Researcher: The target is a dinitrogenase iron-molybdenum cofactor biosynthesis protein from the Asgard group: MKIAFPTTSANGLDATIYEHFGRARTFVIVDTKSNEVQNVDNTSEHFGGKQAPPFFLKGLGVTTLICKGLGRKAIVYFEQIGIDVYLTQNNSVKDALSAYKEDKLTLATERDSCKEGRHH

The starting binder is this nanobody: QVQLQESGGGLVQSGGSLRLSCAASRNILDLATVGWYRQAPGNQRELVASILGVERINYVDSVKGRFTISRDIAENTVYLQMNSLNPEDTAVYYCKGEYFDEDDIEEYWGKGTQVTVSS

The two are predicted to dock like this:
Amino acid sequence: MKIAFPTTSANGLDATIYEHFGRARTFVIVDTKSNEVQNVDNTSEHFGGKQAPPFFLKGLGVTTLICKGLGRKAIVYFEQIGIDVYLTQNNSVKDALSAYKEDKLTLATERDSCKEGRHH
Amino acid sequence: QVQLQESGGGLVQSGGSLRLSCAASRNILDLATVGWYRQAPGNQRELVASILGVERINYVDSVKGRFTISRDIAENTVYLQMNSLNPEDTAVYYCKGEYFDEDDIEEYWGKGTQVTVSS
């Protein structure tokens, strides 16, 4: 599977995770089957006929997003297009990837998006 | 930032057809979702049809087989073809666009166009 991280720089596993998914300058893409690490420039900006950021990632074959935060509508939207979202407090891709592999990250789900008929 | 303008509403006899248009001020491929909603007096606004991304189309059950949502990329326009209209379809029809900004999705609505189906 392919895991995306919004990053401040094209620095692979050493990259810092950027706070804001939609405006990250780069993404780091990790393929868990091959262990390949790619730096990808974010060409999904809303100007100039580019794809919306979720479909930009979908087009790269991404199935998992690891980020610091997302709004509720964005989390639901990612679920609809088949991308799981995990939230991290780690600052580097390396640390967040390790935490993900150890099941230490929080899946952004109905609990994080104020589930139907439930209150937080 | 995004402006949506509906047109094509009007009065039509039961069994008739109308085509609604929604002209967008942005490339509609930049929008995460585009769709049509309707609101009859005294009711809540309800989904009629939507396109998620580039390919996933959804309809509310009451319009399946009668309504078709489509888009023209070159004209930057979303359409709703409405066939076999009945009085229960009478409503104001709104175009909705969803745009991803920073960390969440922002919604934009048109002003609406009246569709009135007479028996």
């Amino acid at each position: 599977m392919k895991i995306a991280f919004p990053t401040t720089s094209a620095n692979g596993l050493d990259a810092t995770i950027y706070e804001h998914f939609g405006r990250a300058r780069t993404f780091v893409i990790v393929d868990t089957k091959s262990n390949e690490v790619q730096n990808v420039d974010n060409t999904s900006e809303h100007f100039g006929g580019k794809q919306a950021p979720p479909f930009f990632l979908k087009g790269l074959g991404v199935t998992t997003l690891i980020c610091k935060g997302l709004g509720r509508k964005a989390i639901v939207y990612f679920e609809q297009i088949g991308i799981d979202v995990y939230l991290t407090q780690n600052n580097s891709v390396k640390d967040a990837l390790s935490a993900y592999k150890e099941d230490k990250l929080t899946l952004a789900t109905e609990r994080d998006s104020c589930k139907e008929g439930r209150h937080h | 930032q995004v402006q949506l303008q509906e047109s094509g509403g009007g009065l039509v006899q039961s069994g008739g057809s109308l085509r609604l248009s929604c002209a967008a001020s942005r490339n509609i491929l930049d929008l995460a979702t585009v769709g049509w909603y309707r609101q009859a007096p005294g009711n809540q606004r309800e989904l009629v049809a939507s396109i998620l991304g580039v390919e996933r189309i959804n309809y509310v059950d009451s319009v399946k087989g009668r309504f078709t949502i489509s888009r023209d990329i070159a004209e930057n326009t979303v359409y709703l073809q409405m066939n076999s209209l009945n009085p229960e379809d009478t409503a104001v029809y709104y175009c909705k666009g969803e745009y991803f900004d920073e960390d969440d999705i922002e919604e934009y609505w048109g002003k609406g166009t009246q569709v009135t189906v007479s028996s």

Where does it sit?

Modeller: Numbering each chain sequentially, its CDR3 lies against the target's His20 to Arg23 loop, Pro53, Pro54 and the stretch from Gly71 to Phe78. CDR1 and CDR2 meet the target helix bearing Tyr77 and Gln80. All structures and verdicts on binding here come from computation, not experiment.

Researcher: Binder Asp30, in CDR1, grazes target Gln51 and Ala52. What does Asp30Gln do?

Modeller: The modelled interface improves, and the mutation is kept. Binder Gln30 and Tyr99 both gain contact with target Glu45, perhaps because a neutral amide approaches that acid more easily.

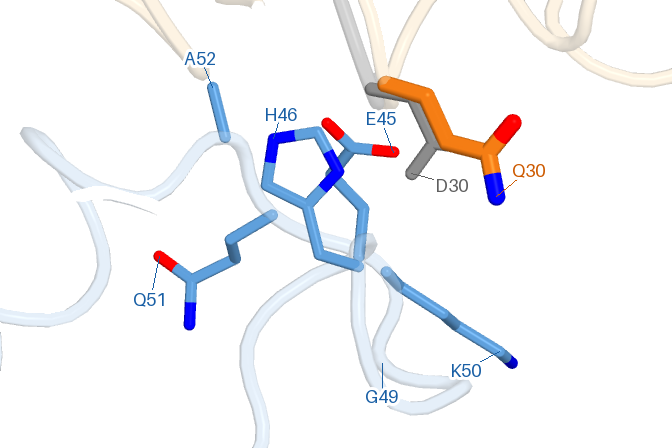
Asp30Gln near target Glu45 and Gln51, with the old side chain gray, the new orange and target residues blue. Each close-up shows one of several predicted models, with close polar atoms joined by dashes; only those that persist from model to model count as bonds in the text.

Researcher: And Arg56Ile + Asp103Gln? Arg56 hydrogen-bonds to the target's Gln80 backbone, and Asp103 to its His20 and the Phe21 and Gly71 backbones.

Modeller: The pair is predicted to be tolerated, but is not kept. Ile56 rests on target Ile81, while Gln103 exchanges the Phe21 bond for bonds to the target's Glu19 and Gly69 backbones. Gains may simply balance losses.

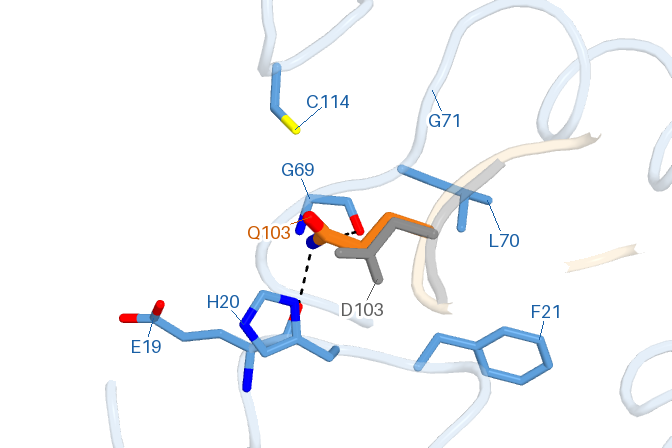
Asp103Gln among target Glu19, His20, Gly69 and Gly71.

Researcher: Ala32Gly + Asp104Pro? Ala32 touches target Tyr77 and bonds to it through the backbone; Asp104 hydrogen-bonds to the target's Lys73 and Ala74 backbones.

Modeller: The calculation strongly disfavors this mutant and cannot place it reliably. Proline cannot accept side-chain hydrogen bonds, and glycine removes a packing methyl, so either could be responsible.

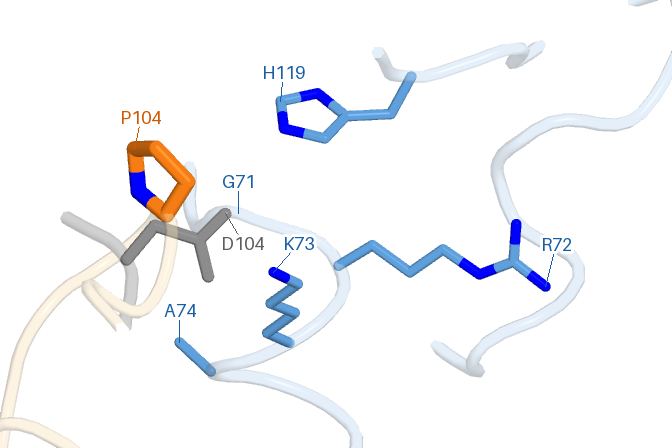
Asp104Pro laid onto the earlier pose, beside target Gly71 to Ala74.

Researcher: What about Gln30Trp + Gly53Met + Glu98Met + Tyr99Gly? Gln30 and Tyr99 contact target Glu45, and Tyr99 also His46. Gly53 and Glu98 skim target Tyr77.

Modeller: The modelled interface deteriorates. Trp30 stays on target Glu45 and Met53 reaches Phe55 and Ile81, but Met98 and Gly99 hold nothing steadily. Binder Phe100 loses target His46 and Pro53, and binder Asp101 its salt bridge to Arg23, suggesting an unsettled CDR3.

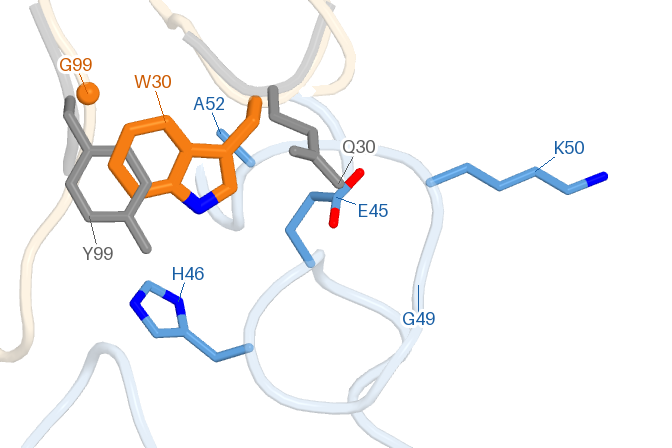
Gln30Trp and Tyr99Gly near target Glu45 and His46.

Researcher: Tyr99His + Phe100Leu? Tyr99 lies on target Glu45 and His46, while Phe100 nestles among target Phe21, Pro53, Pro54, Ala74 and Phe78.

Modeller: This one is inferior by the score. His99 hydrogen-bonds to Glu45, but Leu100 reaches only Phe21 and Pro54, probably underfilling that hydrophobic pocket.

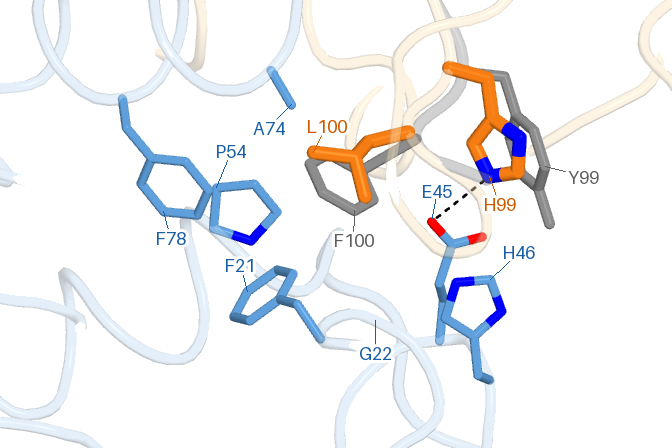
Tyr99His and Phe100Leu with target Phe21, Glu45 and Pro54.

Researcher: Binder Ile105 sits against target Lys73, Ala74 and Tyr77. How does Ile105Leu fare?

Modeller: It is level by the score, so isoleucine stays. Leucine covers the same residues, as one might expect from its similar size and hydrophobicity.

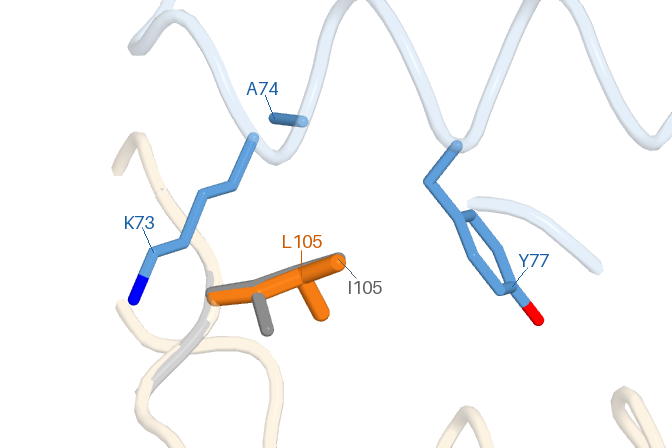
Ile105Leu beside target Lys73, Ala74 and Tyr77.

Researcher: And Asp104Glu, where the aspartate bonds to the target's Lys73 and Ala74 backbones?

Modeller: It is predicted to be tolerated, without being adopted. Glu104 retains those bonds and adds the target's Arg72 backbone. Either carboxylate plausibly caps the exposed amides at the start of this helix.

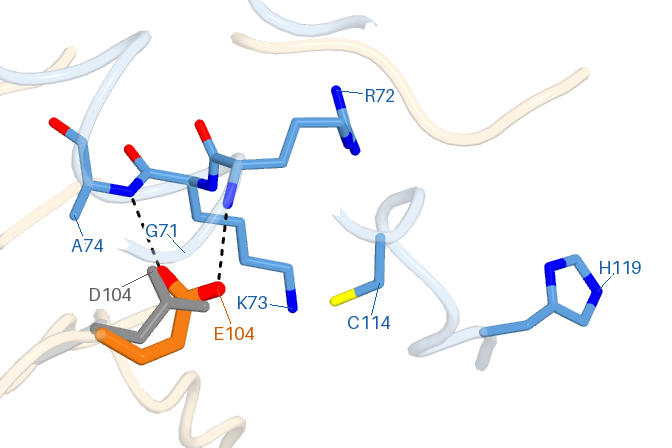
Asp104Glu beside target Arg72, Lys73 and Ala74.

Researcher: Ala32Val + Arg56Ile + Glu98Asp + Glu102Asp? Ala32 and, faintly, Glu98 touch target Tyr77. Arg56 bonds to target Gln80, and Glu102 engages target His20, Gly22 and Arg23.

Modeller: The score hardly moves, and nothing is carried forward. Val32 adds target Pro54 and Phe55, and Asp102 trades the His20 hydrogen bond for an Arg23 salt bridge. Ile56 and Asp98 make little or no contact and binder Phe100 loses target Pro53, possibly offsetting any gain.

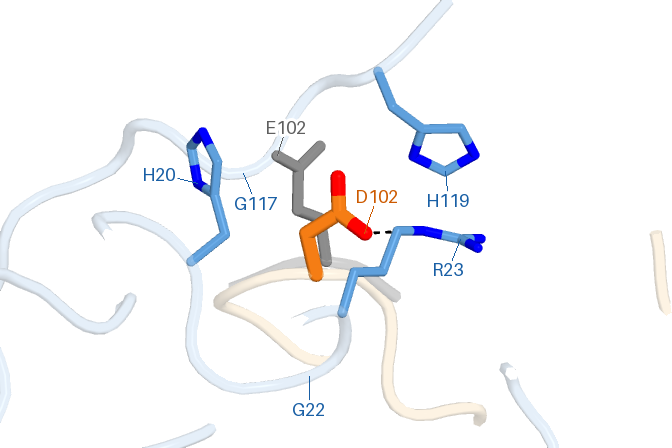
Glu102Asp with target His20, Gly22 and Arg23.

Researcher: What does Ile105Gln do where isoleucine meets target Lys73, Ala74 and Tyr77?

Modeller: It is predicted to be severely damaging, with no dependable binding arrangement. A polar amide probably suits this patch of methyl, aromatic ring and lysine stem poorly.

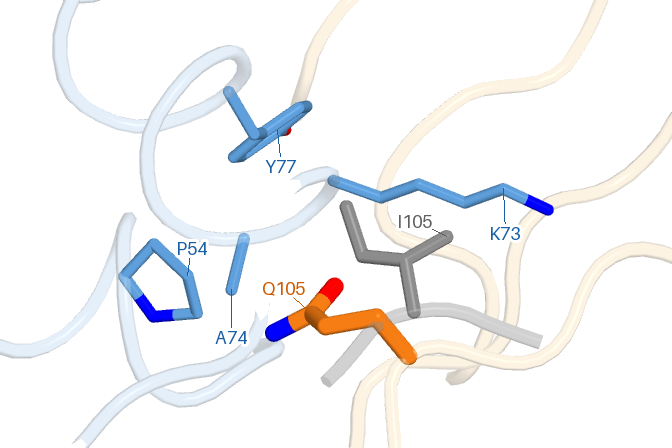
Ile105Gln laid onto the earlier pose, near target Lys73, Ala74 and Tyr77.

Researcher: Gly53Gln + Phe100Asp? Gly53 brushes target Phe55 and Tyr77, and Phe100 occupies the target's Phe21 pocket.

Modeller: The modelled interface deteriorates sharply, and the binder's position becomes uncertain. Burying a charge among hydrophobic residues is the likely cause, although Gln53 may contribute.

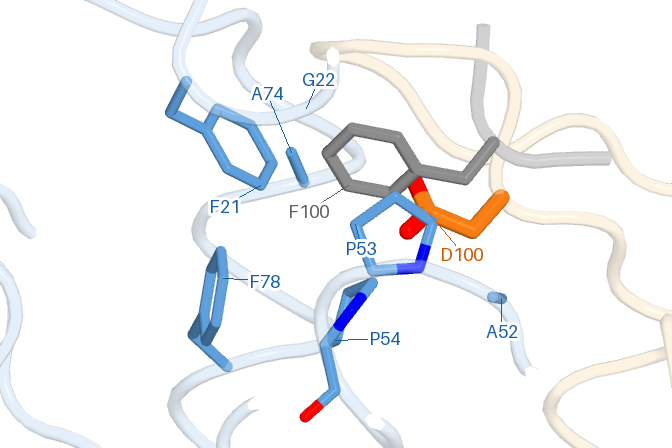
Phe100Asp with target Phe21, Pro54, Ala74 and Phe78.

Researcher: Gln30Asp + Ala32Val + Arg56Ile + Glu102Asp? The old residues contact target Glu45, Tyr77, Gln80 and the His20 loop, respectively.

Modeller: The calculation disfavors it. Val32 again adds target Pro54 and Phe55, and Asp102 pairs with Arg23, but Ile56 finds no steady partner. Binder positions 30 and 99 both lose target Glu45. Since the similar mutant retaining Gln30 scores level, Asp30 is the main suspect.

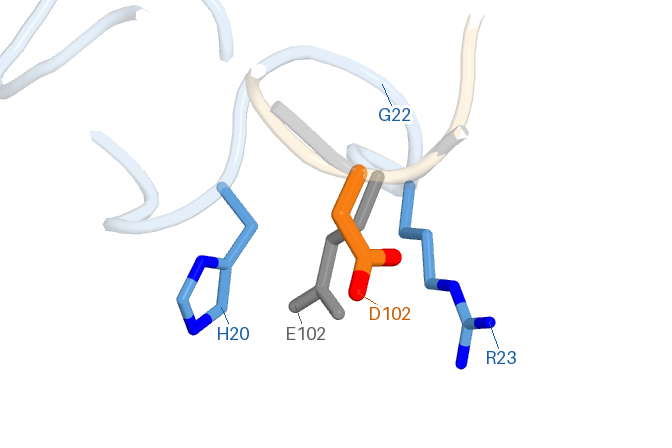
Glu102Asp beside target His20, Gly22 and Arg23.

Researcher: Binder Leu52, in CDR2, leans on target Tyr77 and Gln80. What about Leu52Thr?

Modeller: It is predicted to be damaging. Thr52 contacts target Phe55 instead, as does binder Val54. Threonine seems too short or polar to replace leucine against the helix.

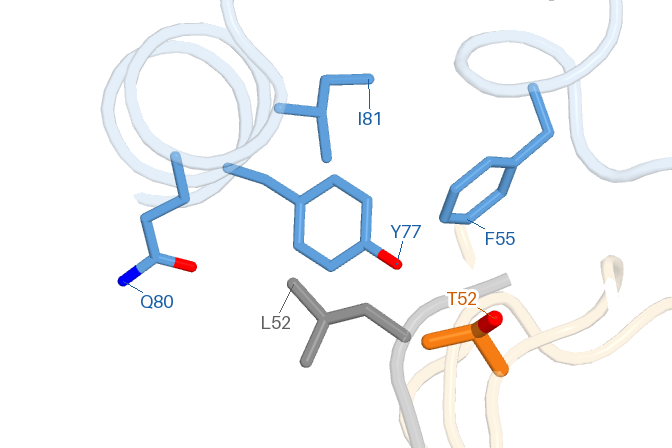
Leu52Thr among target Phe55, Tyr77 and Gln80.

Researcher: And Ile105Thr, at the contact with target Lys73, Ala74 and Tyr77?

Modeller: That is far inferior by the score, and no convincing complex emerges. Together with the glutamine and leucine mutants, it suggests this position needs a sizeable nonpolar side chain.

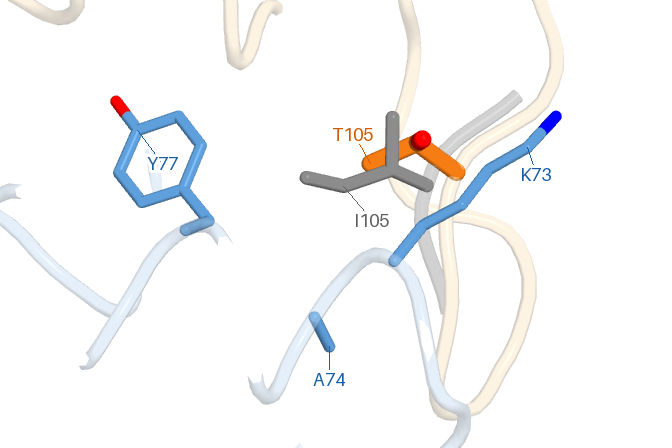
Ile105Thr near target Lys73, Ala74 and Tyr77.

Researcher: Phe100Met + Asp101Gly? Phe100 fills the target's Phe21 pocket, and Asp101 forms a salt bridge with target Arg23.

Modeller: The calculation favors the pair, making this the best design so far. Met100 keeps target Phe21, Pro53, Pro54 and Ala74, though Phe78 and the salt bridge are lost. Flexible methionine may fit where branched leucine struggles, or glycine may ease the loop's turn; their effects cannot be separated.

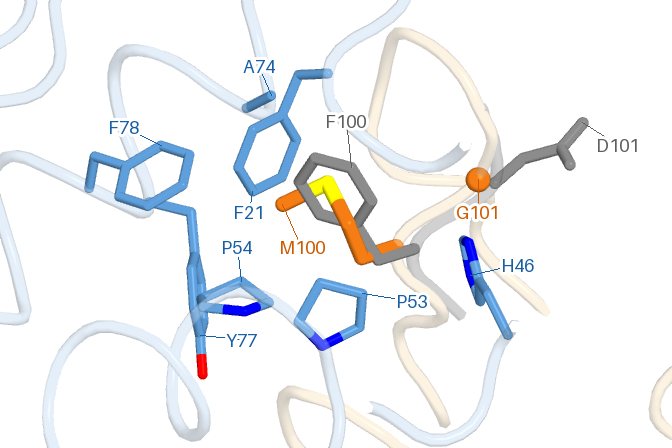
Phe100Met and Asp101Gly with target Phe21, Pro53, Pro54 and Ala74.

Researcher: Leu29Val + Gln30Asn + Tyr99Asn + Asp103Trp? Leu29 skims target Lys50 to Ala52, Gln30 and Tyr99 contact target Glu45, and Asp103 bonds to target His20 and Gly71.

Modeller: The set is predicted to be very damaging, leaving no trustworthy placement. Tryptophan may be too bulky for the polar niche by His20, but any of the mutations could share the blame.

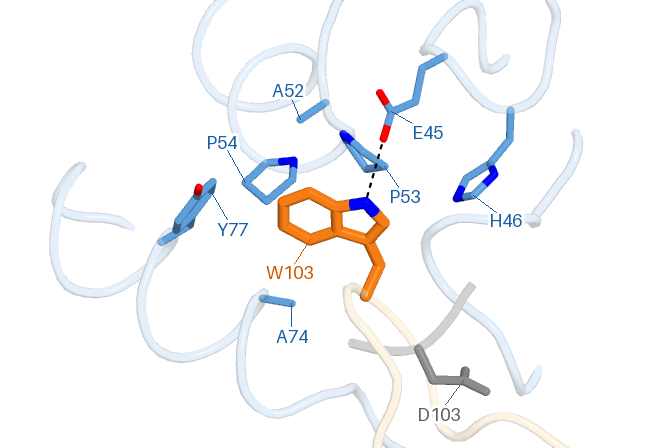
Asp103Trp with target Glu45, His46, Pro54 and Tyr77.

Researcher: Gln30Asp + Val54Ile + Arg56Ile + Ile105Leu? In order, the old residues meet target Glu45, Phe55 (faintly), Gln80 and the Lys73, Ala74 and Tyr77 patch.

Modeller: This mutant is superior by the score, and all its mutations are kept. Ile54 settles on target Phe55, Ile56 on Ile81, and Leu105 on the same patch as before. Binder Arg26, Asp30 and Tyr99 no longer hold target Glu45, so added hydrophobic packing may outweigh that loss.

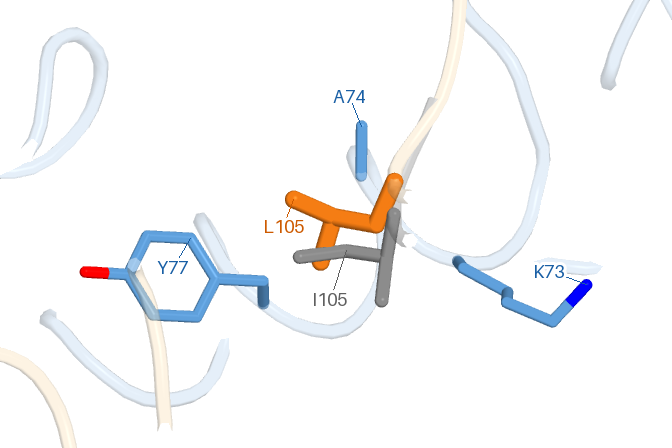
Ile105Leu against target Lys73, Ala74 and Tyr77.

Researcher: Glu102Phe + Asp103Thr + Asp104Met + Leu105Glu? The three acids bond to target His20, Lys115 and the backbone from Gly71 to Ala74, while Leu105 covers the helix.

Modeller: The modelled interface deteriorates greatly, and the binder shifts. Phe102 touches target His20 and Gly69, the other three detach, and binder Ala32 and Leu52 leave target Tyr77. Removing the polar network and its hydrophobic neighbor together probably unmoors CDR3.

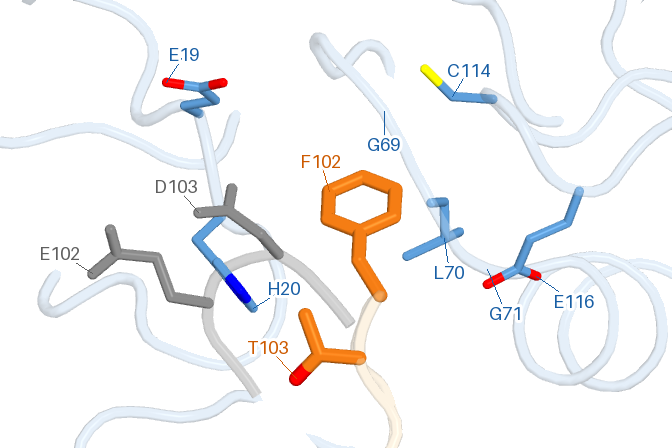
Glu102Phe and Asp103Thr near target His20 and Gly69, with the old binder laid onto the new pose.

Researcher: Binder Tyr99 now has no stable target partner. What does Tyr99Leu do?

Modeller: It is predicted to be advantageous and is retained. Leu99 has no stable partner either, though binder Ala32 gains target Pro54. The contacts offer no direct explanation.

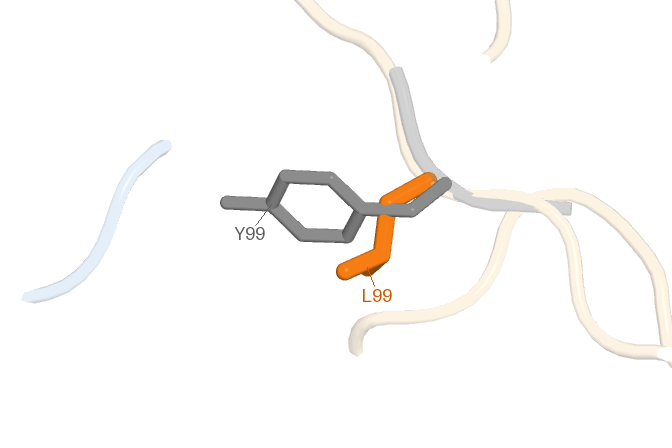
Tyr99Leu, with no target residue close enough to draw.

Researcher: Thr33Ser + Glu55Asp? Thr33 rests on target Tyr77, while binder Glu55 makes no lasting contact.

Modeller: The modelled interface improves, and both are kept. Ser33 only grazes Tyr77, Asp55 remains free, and binder Glu107 loses its salt bridge to target Lys73. These changes do not account for the gain.

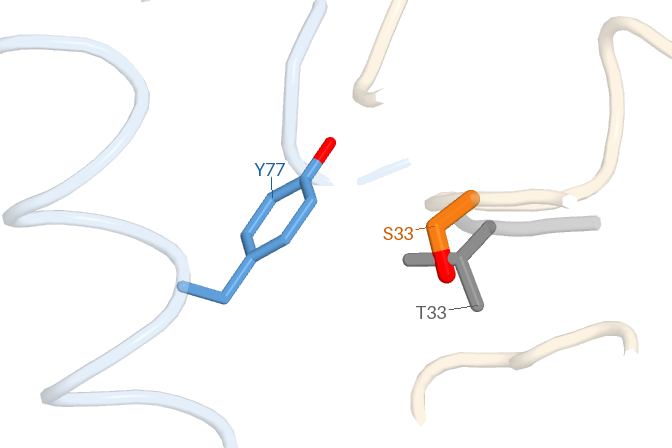
Thr33Ser beside target Tyr77.

Researcher: Which design is best overall?

Modeller: That last mutant, which is far superior to the start by the score and has a confidently predicted interface: QVQLQESGGGLVQSGGSLRLSCAASRNILDLASVGWYRQAPGNQRELVASILGIDIINYVDSVKGRFTISRDIAENTVYLQMNSLNPEDTAVYYCKGELMGEDDLEEYWGKGTQVTVSS

It carries Thr33Ser + Val54Ile + Glu55Asp + Arg56Ile + Tyr99Leu + Phe100Met + Asp101Gly + Ile105Leu, with position 30 back to aspartate.

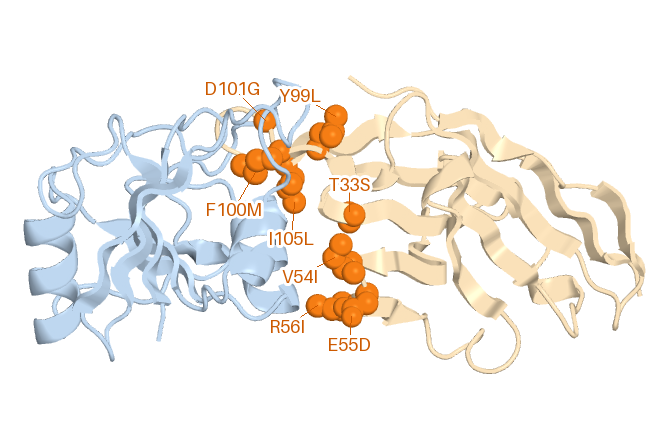
The final complex, target pale blue and binder pale orange, with side chains that differ from the start as orange spheres.

Researcher: What does this target want from a binder?

Modeller: The predictions favor two hydrophobic anchors in CDR3. Position 100 takes phenylalanine, or methionine alongside Gly101, against target Phe21, Pro54 and Ala74. Position 105 takes leucine or isoleucine against target Lys73, Ala74 and Tyr77. Between them, the favored side chains are polar: an acid at 102 for target His20 and Arg23, aspartate or glutamine at 103 for His20, and an acid at 104 for the helix start.

Around that core, they favor binder Ala32 and Leu52 on target Tyr77 and, as part of a combined change, isoleucines at 54 and 56 on target Phe55 and Ile81. They disfavor polar residues at 105 and threonine at 52. On evidence from combined mutations only, they also argue against aspartate or leucine at 100, tryptophan at 103, proline at 104 and replacing the acidic stretch wholesale.